Client: How does a binder grip a site that mixes exposed loop backbone, small nonpolar patches and scattered charges? My target is 7,8-dihydroneopterin aldolase from Bacillota.

Target sequence: MSDKISLRGMVLYGYHGAFAAEKELGQKFEVDVEMFTDLSAAAQADDLELSINYVDVYTIVKDIVEEREFSLIEAMAEAIAQEVLSAYDLKKITVRVRKPHAAIGGVLDHVEVEITRSGKTGHNLE

Starting minibinder: GLTNAERERSLQKLAAVNREELKKLRAAVAELKRQGKTGSARYARLVERVSQTSYTYQMSLRKIREIRAQ

Computed backbone of the complex, before any changes:
Amino acid sequence: MSDKISLRGMVLYGYHGAFAAEKELGQKFEVDVEMFTDLSAAAQADDLELSINYVDVYTIVKDIVEEREFSLIEAMAEAIAQEVLSAYDLKKITVRVRKPHAAIGGVLDHVEVEITRSGKTGHNLE
Amino acid sequence: GLTNAERERSLQKLAAVNREELKKLRAAVAELKRQGKTGSARYARLVERVSQTSYTYQMSLRKIREIRAQ
């Protein structure tokens, strides 16, 4: 299955990091979310209720990044994945979180965590 | 919660890391300028990184001064 809806390059400000100072000062984070699901029914019916409302997904991501606090960006990515999976019946979700401004004392473009989690049907069928 | 001493130590560590990163980033930007590559995507990303790293460095120093003034 390769059908997906992606939100890419979401720039959001949050108070996360293993350094206490990062939690105090905050910084920008970049987030991608790829939601894998069969889109054929929604496309044939032209019906949003059979698809994913990406405005809702953006709001979920924004609320997590802006309102919660994590030490590890992998924990933030996990929270995003689980919240989206709880809202939508997906086959799979991939979440990427980037610190474009990573404080590691070297020259690099960013630090990125990417996680992939399997979903289940909305009824958790056996 | 953290004491003011613990907050200051964490800020000092972040400032030190950003100061070292700034030195390296500025050197990388200067090298791309010498190569005539100021129109490249890499140059633009490095310049943005300099701006963000400098901002975090200066904010760390400002917060340290605020703690010491208490």

Consultant: Each surface needs matching chemistry. Every verdict on binding here comes from a prediction, and the structures too are computed rather than measured.

Client: Take the binder with phenylalanine in place of Leu25, on helix 1, and valine in place of Gln52, on helix 2.

Consultant: The start has no reliable pose, so the old contacts are unknown. This variant scores far above it and becomes the working design. Phe25 rests on target Val107 and Val52 on target His101, suggesting useful nonpolar packing by either or both.

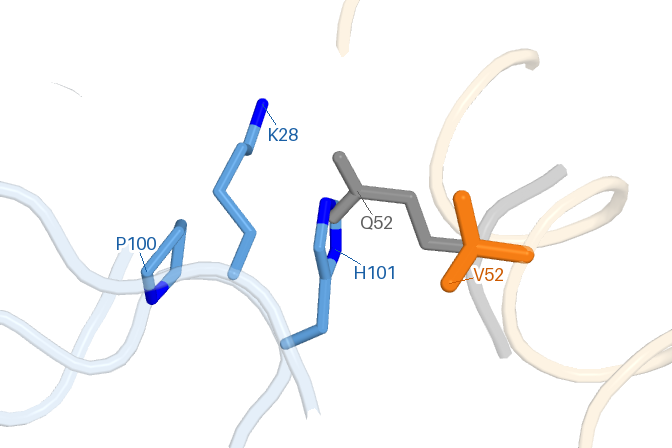
Valine in place of Gln52 near target His101, with the old side chain gray, the new orange and the target blue. Only one of the repeated predictions is pictured each time, with dashes for its possible hydrogen bonds; the description keeps to bonds found in a majority of the models.

Client: What about glutamate in place of Arg7 and proline in place of Arg49?

Consultant: Arg7 forms a salt bridge with target Glu24; Arg49 touches target His101 and hydrogen-bonds to nearby backbone. The variant comes out far behind, without a dependable pose. Charge repulsion and a proline-distorted helix are both plausible causes.

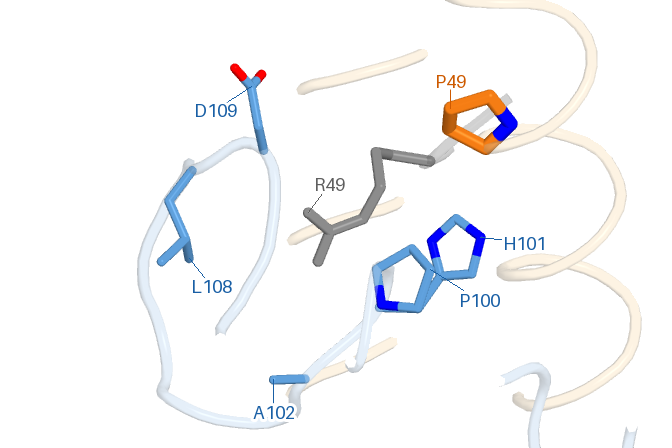
Proline in place of Arg49, near target Pro100, His101 and Ala102.

Client: Glutamate in place of Lys13, with glutamine in place of Glu21?

Consultant: Lys13 has no steady partner, while Glu21 lies against the target loop, hydrogen-bonding to its backbone at Ile104 and Gly105. The prediction is about level, so neither mutation is kept. Glu13 meets target Phe19, and Gln21 adds backbone bonds to target Ala102 and Gly106, without evident net benefit.

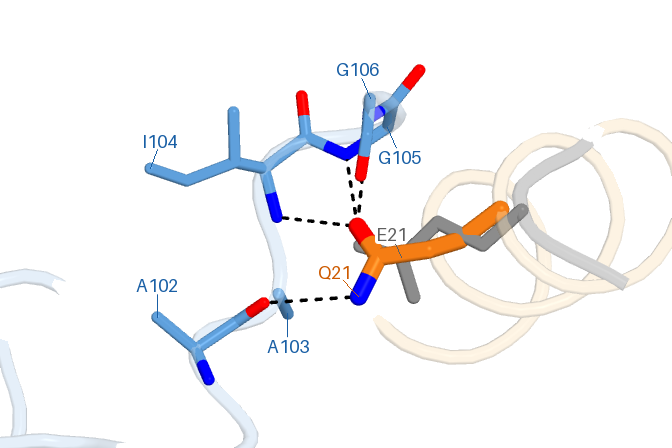
Glutamine in place of Glu21, beside target Ala102 through Gly106.

Client: Tryptophan in place of Leu14, and glutamine in place of Arg49?

Consultant: Leu14 sits on target Ala21, and Arg49 holds loop backbone. This pair is predicted to diminish binding. Trp14 touches more of the target, and Gln49 bonds to target Leu108 and Asp109, but binder Glu48 loses its salt bridge to target Lys28. The bulky ring may shift the binder.

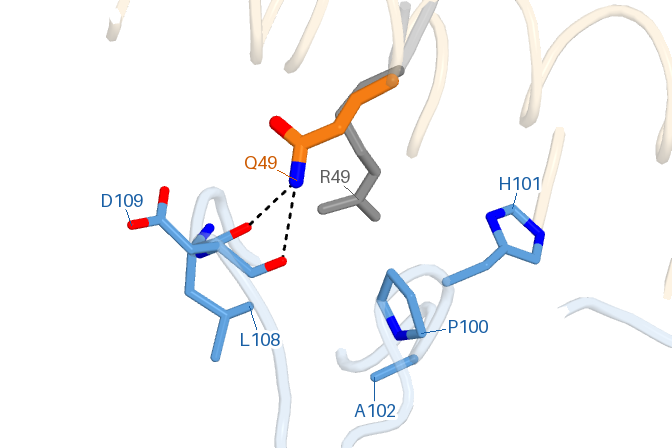
Glutamine in place of Arg49, near target Leu108 and Asp109.

Client: Glutamate in place of Arg7, now with phenylalanine in place of Val17?

Consultant: Arg7 pairs with target Glu24, and Val17 covers target Ala103. The variant scores far below the working design and cannot be placed confidently. Repulsion is again a suspect, though the ring could also crowd the loop.

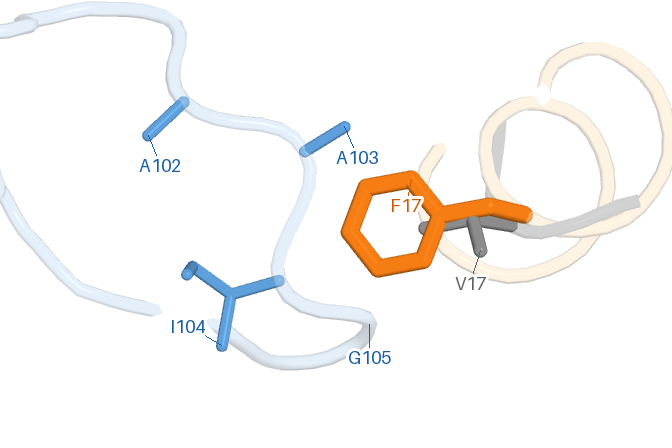
Phenylalanine in place of Val17, overlaid on the earlier pose near target Ala103.

Client: Serine in place of Lys24, plus aspartate in place of Val52?

Consultant: Lys24 bonds to the backbone of target Gly105, and Val52 leans on target His101. This one comes out far behind. Ser24 only grazes target Val107, while Asp52 pairs with target Lys28. That salt bridge apparently cannot repay the lost packing and backbone bond.

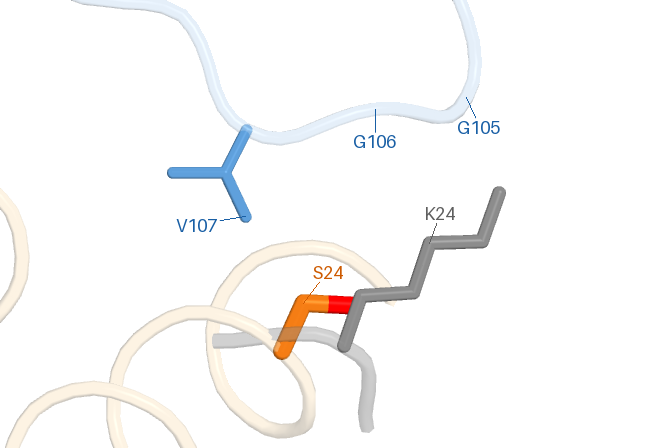
Serine in place of Lys24, near target Gly105 and Val107.

Client: Tryptophan in place of Leu11, and threonine in place of Arg49?

Consultant: Leu11 nestles against the target's helical Ala21 and Leu25; Arg49 reaches loop backbone. Predicted binding diminishes sharply, leaving no trustworthy pose. Tryptophan may be too large, or threonine may weaken helix 2.

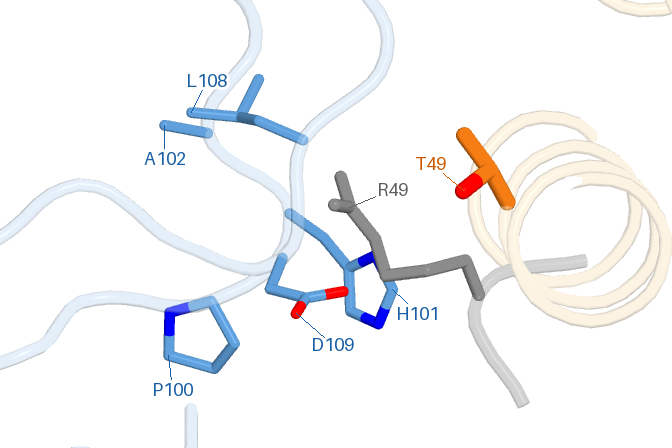
Threonine in place of Arg49, near target His101 and Leu108.

Client: Glutamine in place of Glu21, with glycine in place of Arg49?

Consultant: Both old residues hydrogen-bond to target backbone. The variant comes out ahead, and both mutations enter the working design. Gln21 bonds to the backbone of target Ala102, Ile104 and Gly105, Gly49 makes no lasting contact, and binder Met59 gains target Leu25. An amide can both donate and accept hydrogen bonds, and removing arginine may let it settle better, but neither effect is isolated.

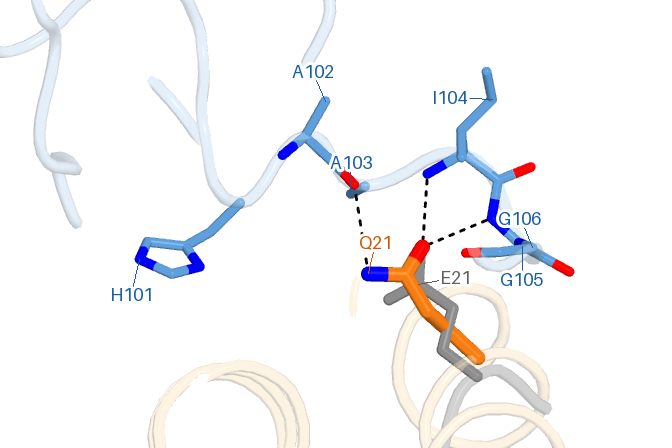
Glutamine in place of Glu21, beside target His101 through Gly106.

Client: Phenylalanine in place of Leu11, and leucine in place of Asn18?

Consultant: Leu11 touches target Ala21 and Leu25, while Asn18 hardly reaches target Ala103. The pair is predicted to boost binding and is carried forward. Phe11 additionally meets target Glu24, which gains a salt bridge from binder Lys63. Leu18 packs against target Ala103, whose methyl group probably prefers a nonpolar neighbor.

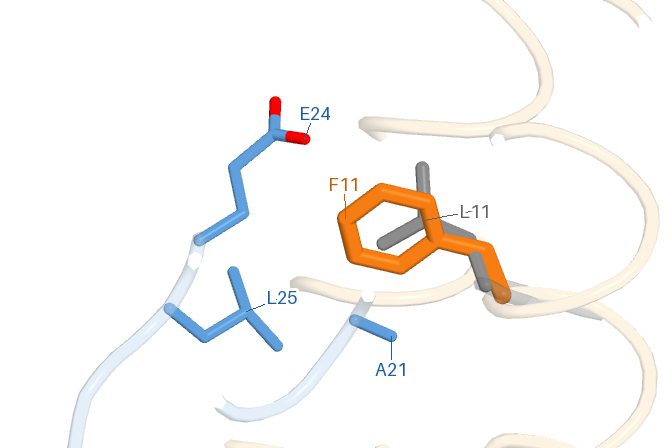
Phenylalanine in place of Leu11, near target Ala21, Glu24 and Leu25.

Client: Leucine in place of Gln21, and histidine in place of Val52?

Consultant: Gln21 bonds along the loop backbone, and Val52 contacts target His101. The result scores far below the working design. His52 keeps that contact, but Leu21 merely lies against target Gly106 and Val107. Losing the hydrogen bonds is the likeliest cost.

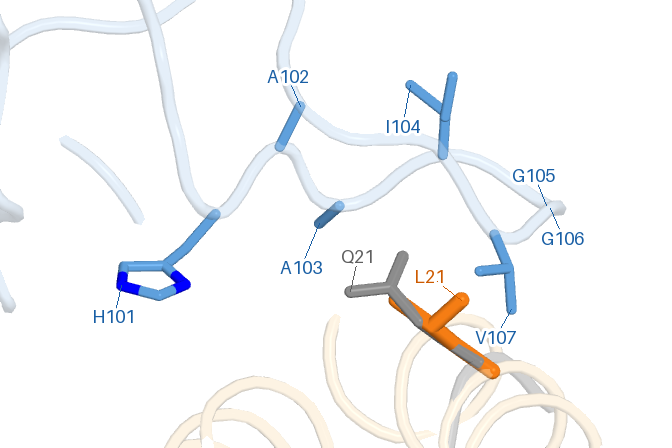
Leucine in place of Gln21, beside target His101 through Val107.

Client: Lysine in place of Arg7, with valine in place of Leu18?

Consultant: Their current partners are target Glu24 and Ala103, respectively. The variant comes out behind. Val18 retains its contact, but Lys7 finds no stable partner, perhaps lacking arginine's reach.

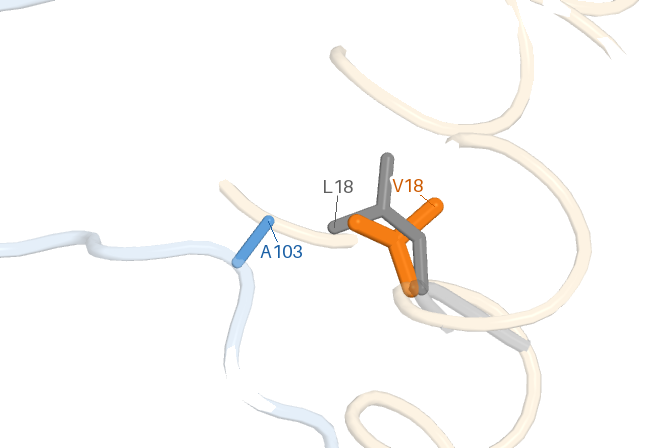
Valine in place of Leu18, near target Ala103.

Client: Leucine in place of both Phe11 and Phe25?

Consultant: Phe11 covers target Ala21, Glu24 and Leu25, and Phe25 covers target Val107. The prediction hardly moves, so the working design keeps its rings. The leucines retain those partners except target Glu24. This suggests that Val52 and Leu18 matter more to the earlier gains than the phenylalanines do.

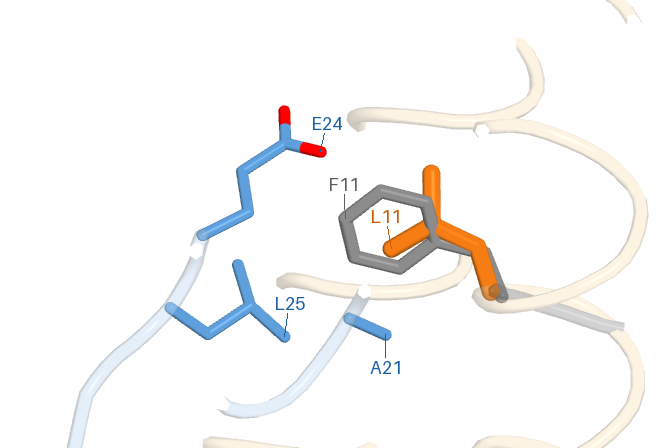
Leucine in place of Phe11, near target Ala21, Glu24 and Leu25.

Client: Lysine in place of Arg7, and arginine in place of Lys13?

Consultant: Arg7 bridges to target Glu24, and Lys13 by now rests on target Phe19. The swap is predicted to diminish binding. Arg13 preserves the packing, while Lys7 again loses the bridge, so positive charge alone seems insufficient.

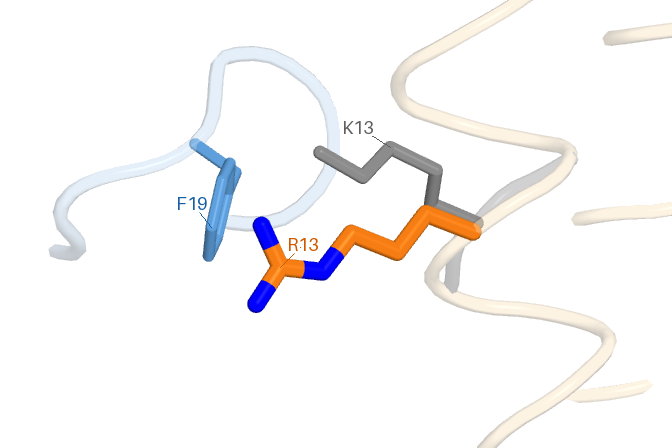
Arginine in place of Lys13, near target Phe19.

Client: Asparagine in place of Arg7, plus leucine in place of Lys24?

Consultant: The old residues engage target Glu24 and the backbone of target Gly105. This variant scores below the working design. Both replacements only brush the target, so the missing polar bonds probably explain it.

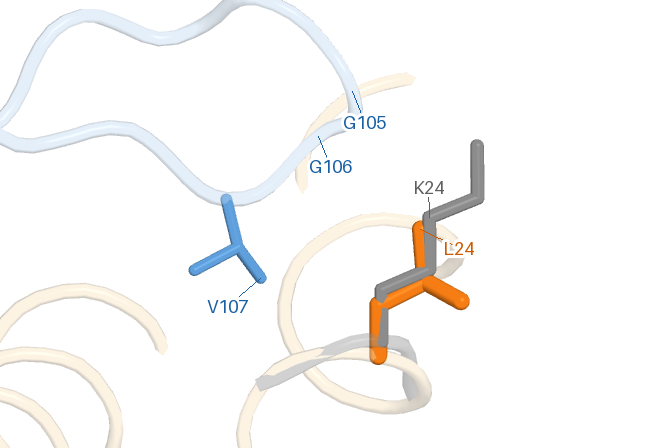
Leucine in place of Lys24, near target Gly105 through Val107.

Client: Tyrosine in place of Gln21, and leucine in place of Ser60?

Consultant: Gln21 holds the loop backbone, whereas Ser60 just skims target Leu25. The pair comes out far behind, with no credible pose to explain why. Tyrosine may not fit where the amide does.

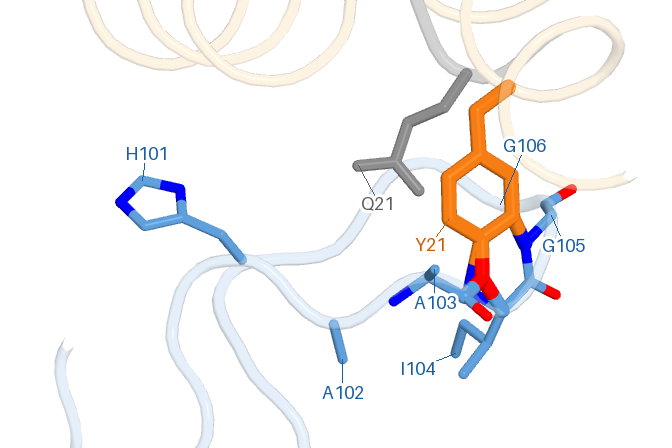
Tyrosine in place of Gln21, beside target His101 through Gly106.

Client: Phenylalanine in place of Arg42, and asparagine in place of Arg45?

Consultant: Arg42 grazes target Asp109, and Arg45 forms a salt bridge with it. Predicted binding diminishes. Phe42 has no consistent contact and Asn45 offers only a hydrogen bond, suggesting that this aspartate prefers positive neighbors.

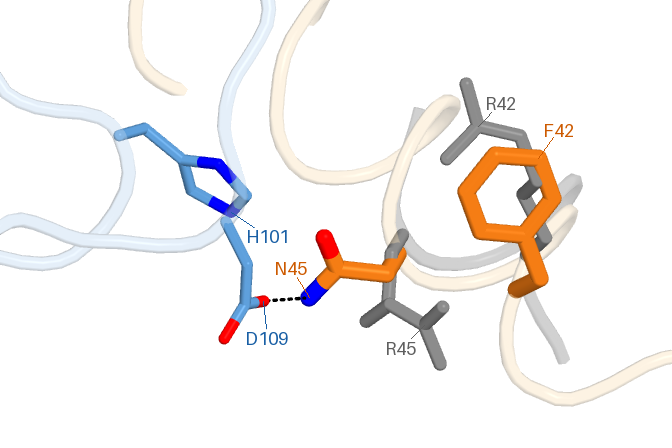
Asparagine in place of Arg45 and phenylalanine in place of Arg42, with target His101 and Asp109.

Client: Which design ranks highest overall?

Consultant: The working design carrying Phe11, Leu18, Gln21, Phe25, Gly49 and Val52. It scores far above the start, with a confident predicted interface.

Its sequence: GLTNAERERSFQKLAAVLREQLKKFRAAVAELKRQGKTGSARYARLVEGVSVTSYTYQMSLRKIREIRAQ

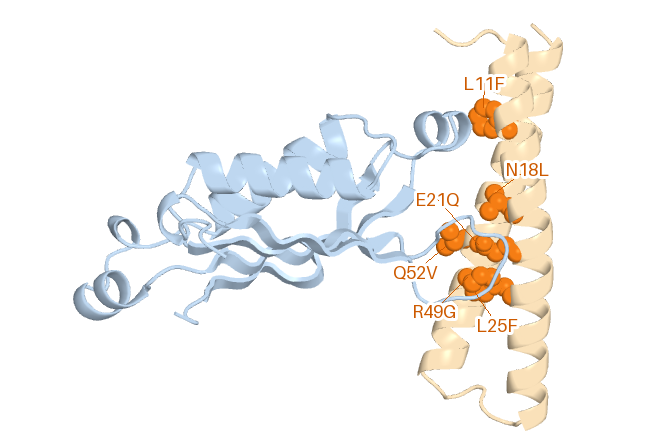
The whole complex, with the target pale blue, the binder pale orange and side chains differing from the start as orange spheres.

Client: So what does this target want from a binder?

Consultant: The predictions favor hydrogen-bonding side chains along its loop backbone, namely binder Gln21 and Lys24. Around them, they favor nonpolar packing: Val17 and Leu18 on target Ala103, Val52 on target His101, and leucine or phenylalanine at binder positions 11 and 25. They also favor complementary charges, with Arg7 facing target Glu24 and Arg45 facing target Asp109. Binder position 49 needs no contact of its own.

Because the mutations come in pairs, individual blame remains an inference. Still, the predictions argue against shortening Arg7 or reversing its charge, putting leucine or tyrosine at binder position 21, making position 52 polar, or crowding positions 11 and 14 with tryptophan.